Reshaping a minibinder against a plant lipase-like protein

Our target was a fungal lipase-like domain-containing protein from the plant group Euphyllophyta. The site combined a helical stretch, neighbouring loops and a beta strand.

Target sequence: MSLACGLPLLECVYCLGCARWAWKRCVHSGHHDSATWGHAAAADFAPVPRMCRLVMANYAPPDLLAAPPLLLDPSNVVRRRTYADTGGRVTPYLVYLDHAHADIVLALRGLNLGRESDYALLLDNRLGKRRFDGGYVHNGLLRAAGWVLDKECDLLRDLLDRYPAYTLTFTGHSLGAGVAAMLTMVVVLNLDKLGKVERGRTRCYAMAPARCMSLNLAVRYADVINSVVLQTATAVRLNFDGYLLYF

The 63-residue starting minibinder: MKKLTSSDFLEVFNLLEKGIELEEAFKIALKRSGKKSKDFKFKFEAFYGKNGQRVFVLSASEK

Predicted starting complex, target first:
């Protein structure tokens, strides 16, 4: 049974399989997507330096938070969860009240170099990807985000109620950036559980994120998730598709 | 190329917030990480994707 073009049926099936395979690589890889992107205002990323400082604060002992280079007010660190507090279920994080910017910030660090074994469940690729809101996410990072929200939901609700003009910002680095992105999506889908918080009060700064979600989710949550890409290159207009947070 | 880590870039961003110039911020961050400063070109740019994705790119390239 040949097609009208004269190809044998088995060869047509093989060619369609190869074309489908090539098409899936183009669609899922984000191939050359970033090369066509337009320039944005740098002001949209004004919070990034203080987000980095808050992420880095997770490495400092409490008595050094006020000292250079962090210069944080320790009384405004309203929550801190160390590696011991989480049992390795998530990277260490803190919640900071940035009154100068009317901002409630949950900041997660990345892995401690040399303690990767302590995050085995978070890093376990055998957990795979999970369906989420019509797309796919890294299952381990979603589980970590769920744990954080379970532990901090009452605190975040209380803070948002007490400071109704404040934004809620999730931020992190590397794996912590992936957790922050997952947290942001979960919170946006459950805003009523935080005291009728508007979507516009929630945002994420994901710094050097691991790939953690399908492209359709990155598009759907583009209004709340901001990515920071860290790149080394020999050319200024380098394609940065490989550094984006989606698969 | 020299390998710059995500921790190096995070330190750079912290120094930029304090008003330190980009090139000096990289020198300080690399010294603190035990890496020698080289003649890198550093640039930061913000982009919008086709569907409104917002990305800030900090680039480092050898001179």

All structures and binding outcomes here came from computation, and none was measured. Each round changed the template, meaning the best design so far, and was compared with it. Changes always refer to the binder. The first template could not be placed reliably on the target.

Round 1. The binder with S6N/F13Y/V55A was predicted to be a weaker hit than the template. It gained polar bulk in its first helix and lost hydrophobic bulk from its second strand. Neither design had a dependable pose, so contacts offered no explanation.

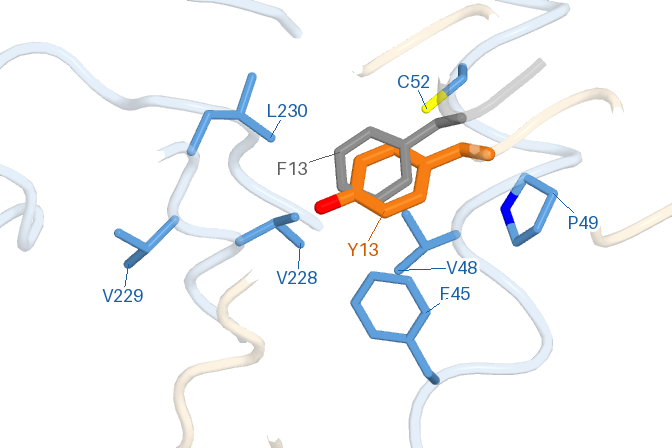
F13Y near target V48, P49, C52 and L230, with the old side chain gray, the new one orange and target residues blue. Only one of the repeated predictions is pictured each time, with dashes for its possible hydrogen bonds; some don't hold up in repeat predictions, and the text doesn't count them.

Round 2. Per the model, M1F/E17L probably impaired recognition of the target. An aromatic ring went onto the binder's N-terminus, and leucine replaced an acid in the first helix. This extra hydrophobicity brought no settled binding mode.

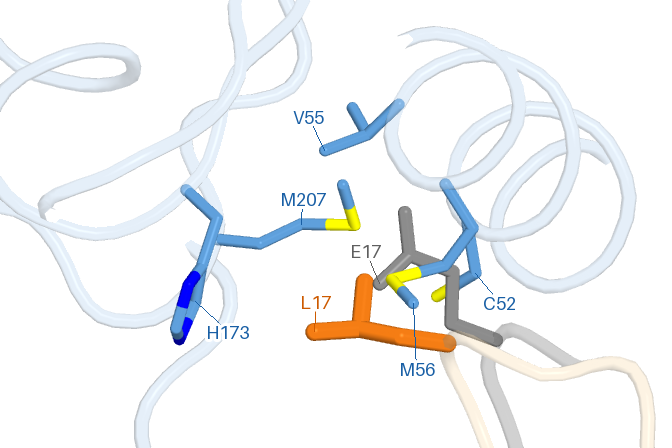
E17L near target C52, M56 and H173, with the old binder laid onto the new pose.

Round 3. In the E45R/R54Q/L58M variant, predicted recognition was poorer. The binder's first strand had a charge reversed, while its second lost a positive charge and traded leucine for flexible methionine. With the pose still uncertain, the cause stayed open.

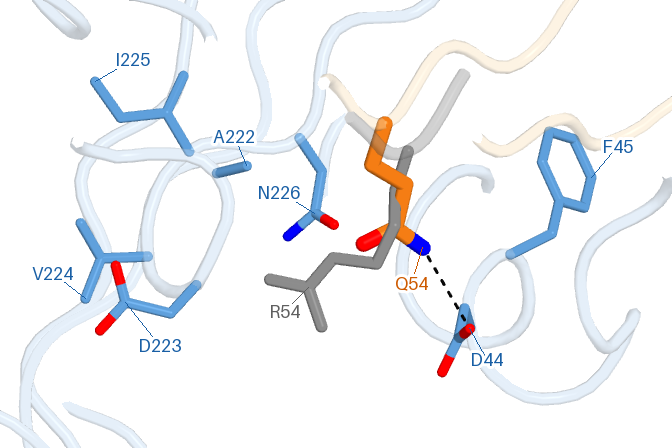
R54Q near target F45, A222, D223 and N226.

Round 4. The E11F/E17H/A46K variant's modelled engagement with the target likely remained steady. Two acids left the first helix and a lysine entered the first strand. Neither design docked convincingly, so the tie said little about these positions, and the template stayed.

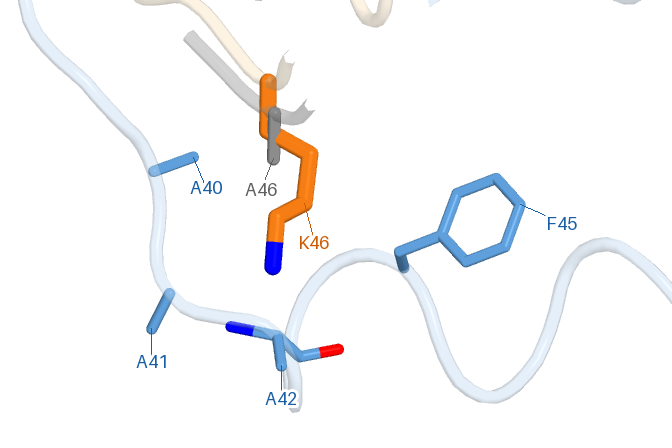
A46K beside target A40, A41, A42 and F45.

Round 5. In the presence of N14F/R54L/V57I, predicted binding appeared diminished. All three changes added hydrophobic character, to the first helix and second strand, but no trustworthy interface emerged to explain the decline.

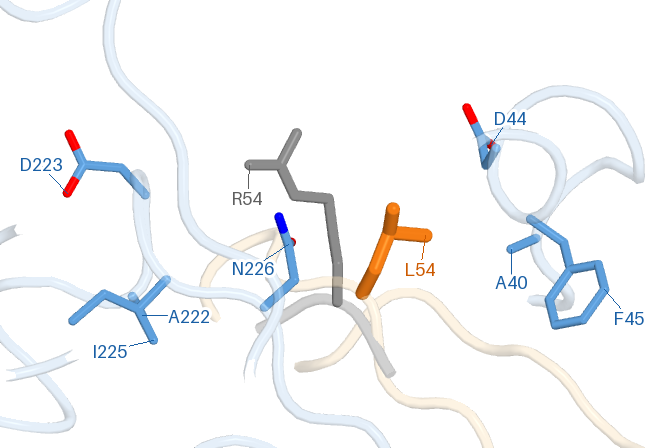
R54L near target D44, F45, D223 and N226.

Round 6. N14L/F47Y was predicted to be affinity-enhancing, and it became the template. Now there was a credible pose. On the binder's first helix, L14 lay against target C52 and R53, and on its first strand, Y47 met target W37, H39 and F240. Leucine plausibly suited the cysteine and the arginine's aliphatic stem, while tyrosine had aromatic neighbours. Neither change could be credited alone.

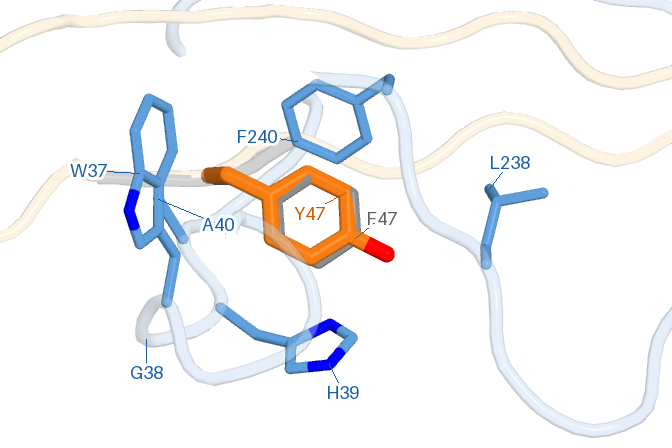
F47Y among target W37, H39 and F240.

Round 7. The binder with A46I/V57A was a much weaker predicted hit than the template. Binder A46 had formed a backbone hydrogen bond with target A40 and nestled against A40 and F45, while binder V57 had covered target V229 and F240. The variant lost its reliable pose, perhaps through crowding one spot and underfilling the other.

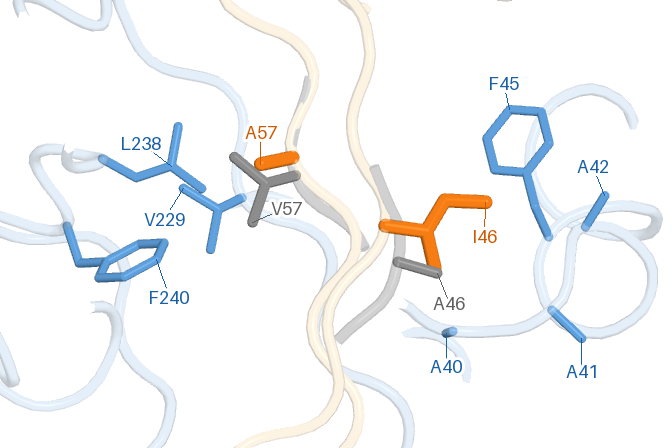
A46I and V57A with target A40, F45, V229 and F240.

Round 8. Per the model, F44R probably enhanced recognition by a large margin, and it was carried forward. In the binder's first strand, F44 had rested on target A42, whereas R44 kept no steady contact. Binder K18 also let go of target P69. The contacts did not explain the gain, though a charged side chain may simply have suited a partly exposed position better.

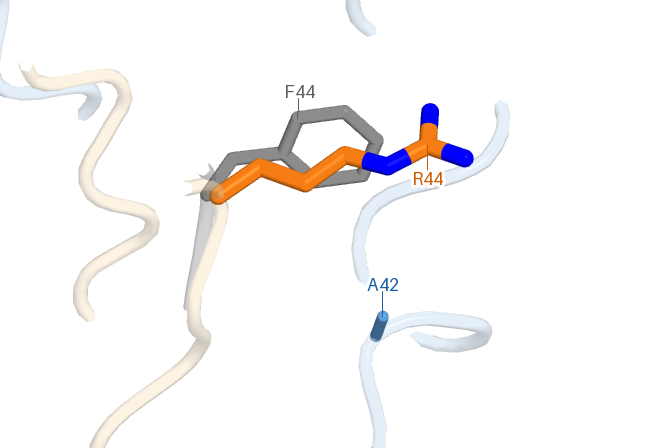
F44R beside target A42.

Round 9. In the E45G/A46I variant, predicted recognition was far poorer. Binder position 45 only grazed target H39, before and after. I46 still touched target A40 but lost alanine's backbone hydrogen bond and its contact with target F45. Binder R54 also lost target D223, and binder V55 lost S227 and F240. As in round 7, isoleucine may have been too bulky, although glycine could also have loosened the strand.

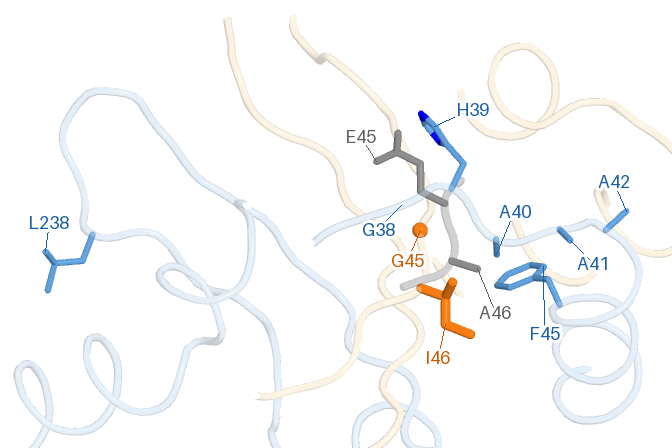
A46I and E45G near target H39, A40 and F45.

Round 10. The F9H/K18Q variant's modelled engagement likely faded sharply. In the binder's first helix, F9 had leaned on target L230 and Q231. H9 kept L230 and hydrogen-bonded to the Q231 backbone, while binder Q18 brushed target P69, which lysine had not steadily reached. Elsewhere, binder L14 gained target M56 and binder V55 lost target S227. The new hydrogen bond perhaps could not repay the loss of a nonpolar ring.

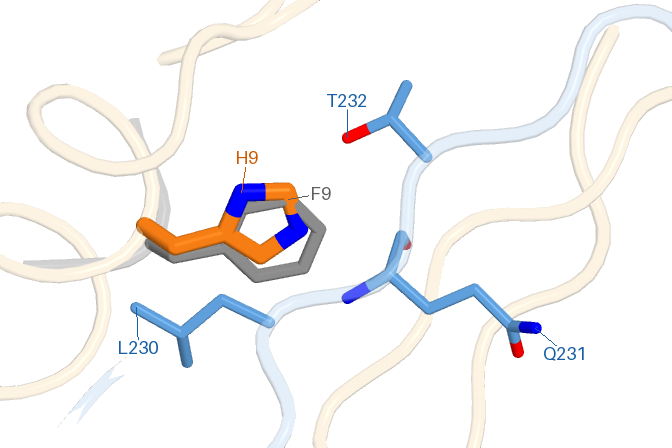
F9H beside target L230, Q231 and T232.

Round 11. In the presence of Q53N/L58A, predicted binding appeared greatly diminished. On the binder's second strand, Q53 had contacted target W37, and L58 had lain against target L230 while bonding to the backbone of V229 and Q231. With both shortened, no dependable pose remained. Alanine can make the same backbone bonds, so lost side-chain packing or weaker strand preference seemed likelier causes.

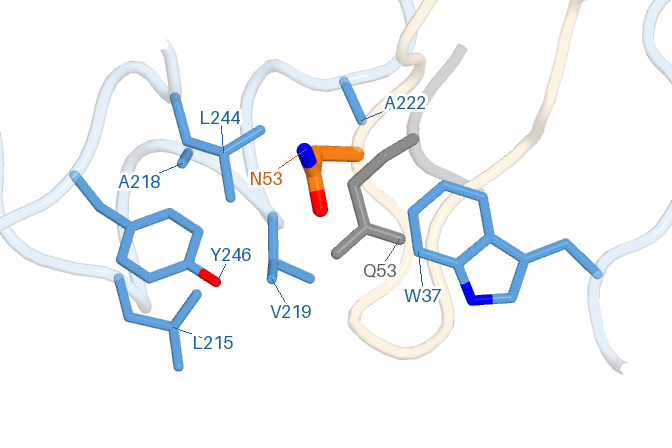
Q53N near target W37, V219 and A222.

Round 12. L10G/G52S was predicted to be strongly affinity-reducing. Binder L10 had sat against target C52, M56 and H173, whereas binder G52 had only skimmed target A222. The variant could not be placed with confidence. Glycine removes the side chain and tends to destabilize helices, which made L10G the more plausible cause.

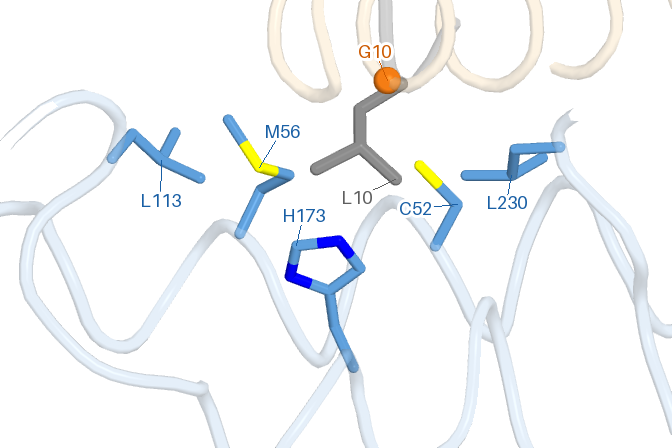
L10G near target C52, M56 and H173, with the variant laid onto the earlier design's pose.

Round 13. The binder with L4P/K18Q/G52N was a stronger predicted hit and became the template. In its N-terminal loop, L4 had hardly reached target T232. Now the P4 backbone hydrogen-bonded to that residue, and binder K3 settled against it too. Binder Q18 grazed target P69, and binder N52, like glycine, grazed target A222. Proline may have steadied the loop, though its effect was not isolated. The presence of K18Q here also pointed toward F9H as the problem in round 10.

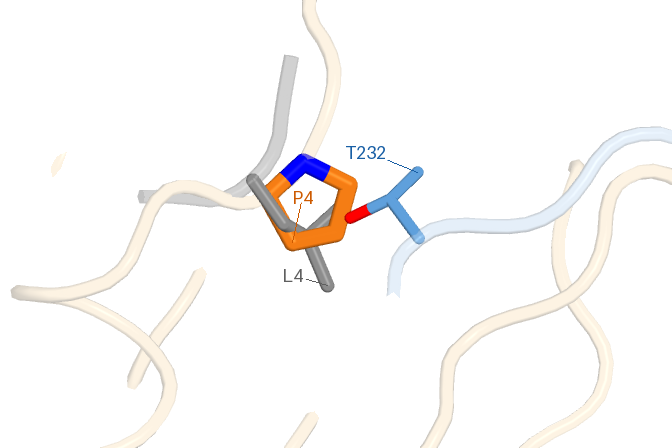
L4P beside target T232.

Round 14. Per the model, Y47F/N51Y/E62Q probably left recognition intact, and the template stayed. Binder F47 kept target W37 and H39 but lost F240. In the binder's hairpin loop, N51 had touched target V219, and Y51 reached L215 and Y246 as well. Binder Q62 preserved the backbone bond to target A233. Binder Y48 lost its hydrogen bond to target D44, and binder S59 its contact with target Q231. Gains and losses may have cancelled.

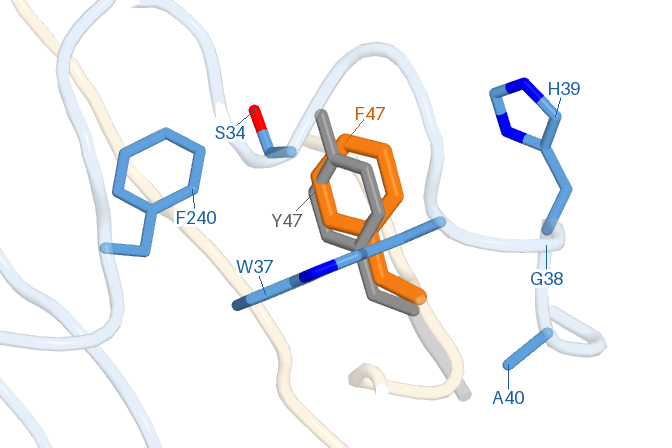
Y47F with target W37, H39 and F240.

Round 15. In the F13L/F40Q/G49F variant, predicted recognition was much poorer, and the pose became unreliable. Binder F13 had occupied a hydrophobic patch formed by target V48, P49, C52, V228 and L230, which leucine may have underfilled. Binder F40 and G49 had only marginal contact with target T232 and W37, respectively, but replacing them could have disturbed the binder's fold.

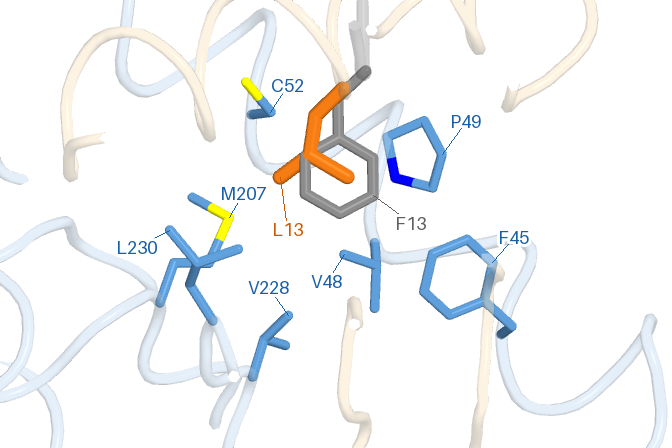
F13L among target V48, P49, C52, V228 and L230.

Round 16. The F9I/Y47F/S61D variant's modelled engagement likely faded considerably. Binder I9 held target L230 but lost Q231, and binder F47 traded target F240 for S34. Binder D61 skimmed target Q231 through A233, where serine had skimmed only A233. Although binder V57 gained target Q231, binder K3 and P4 released target T232, and binder F13 lost target L230. Since Y47F had been part of a tie, suspicion fell more on F9I or S61D.

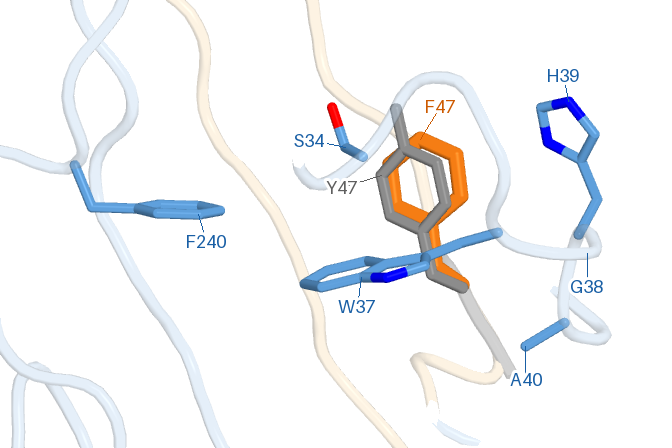
Y47F near target S34, W37, H39 and F240.

Round 17. In the presence of F13M/Y47P, predicted binding appeared greatly diminished. Binder M13 kept target V48, P49 and C52 and gained F45, but lost V228 and L230. Binder P47 gave up tyrosine's aromatic contacts, merely brushing target W37, G38 and A40. Proline, lacking a backbone NH, may also have distorted the strand. Binder S6 and F56 made new contacts, but the hold on target T232 went, as did binder F9's contact with target Q231.

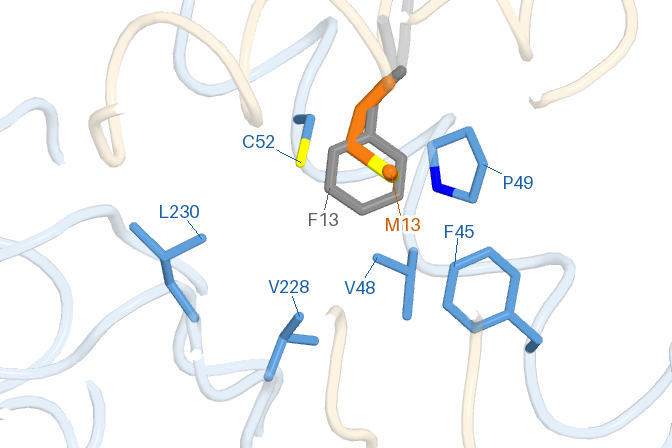
F13M among target F45, V48, P49, C52, V228 and L230.

Round 18. E17A/Q18I/G49V was predicted to be strongly affinity-reducing, leaving no dependable pose. Binder E17 had lain along target P49, R50 and R53, forming a salt bridge with R53 that alanine could not make. Binder Q18 and G49 had only grazed target P69 and W37. Losing the charge pair may have mattered, as may stiffening the hairpin with valine.

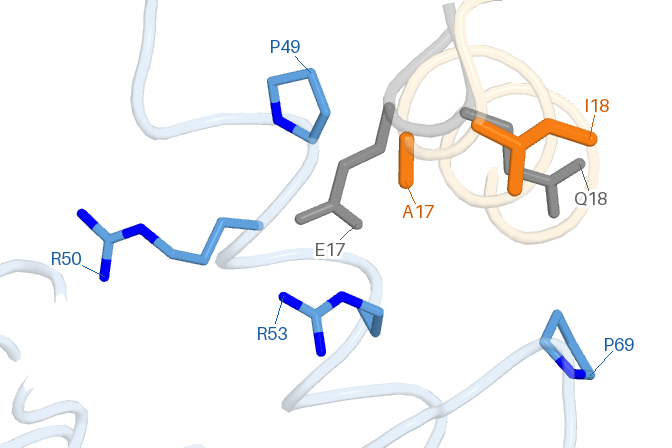
E17A and Q18I near target P49, R50, R53 and P69, with the variant laid onto the earlier design's pose.

The best design was therefore that of round 13, carrying L4P/N14L/K18Q/F44R/F47Y/G52N. It had a confidently modelled interface and was predicted to bind far better than the start.

Final sequence: MKKPTSSDFLEVFLLLEQGIELEEAFKIALKRSGKKSKDFKFKREAYYGKNNQRVFVLSASEK

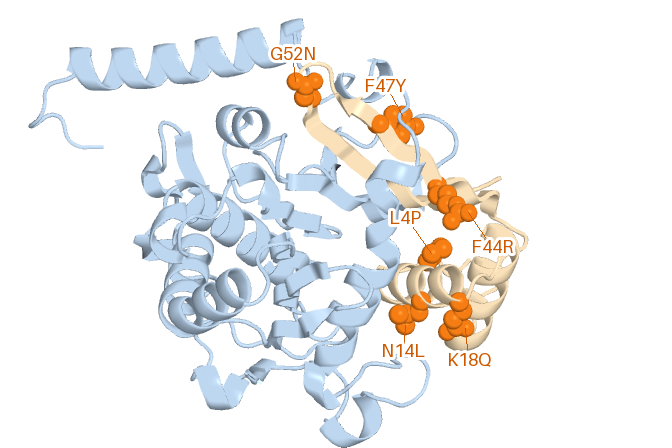
The final complex, with the target pale blue, the binder pale orange and side chains differing from the start as orange spheres.

So what did this target want? The predictions favored a binder whose second strand paired with the target's backbone from S227 to A233, and whose first strand paired with target G38 and A40. Binder V55, F56, V57 and L58 supplied hydrophobic cover, while binder R54 hydrogen-bonded to target A222, D223 and N226.

On the binder's helix, they favored phenylalanines at 9 and 13 against target L230, leucines at 10 and 14 around target C52, and an acid at 17 facing target R53. Elsewhere on the binder, they favored arginine over phenylalanine at 44, a small residue at 46, an aromatic at 47 and possibly proline at 4.

They argued against shrinking the hydrophobic anchors, adding bulk at binder 46 or 49, and putting glycine into the helix or proline into a strand. Most changes came in groups, so these preferences remained largely inferences.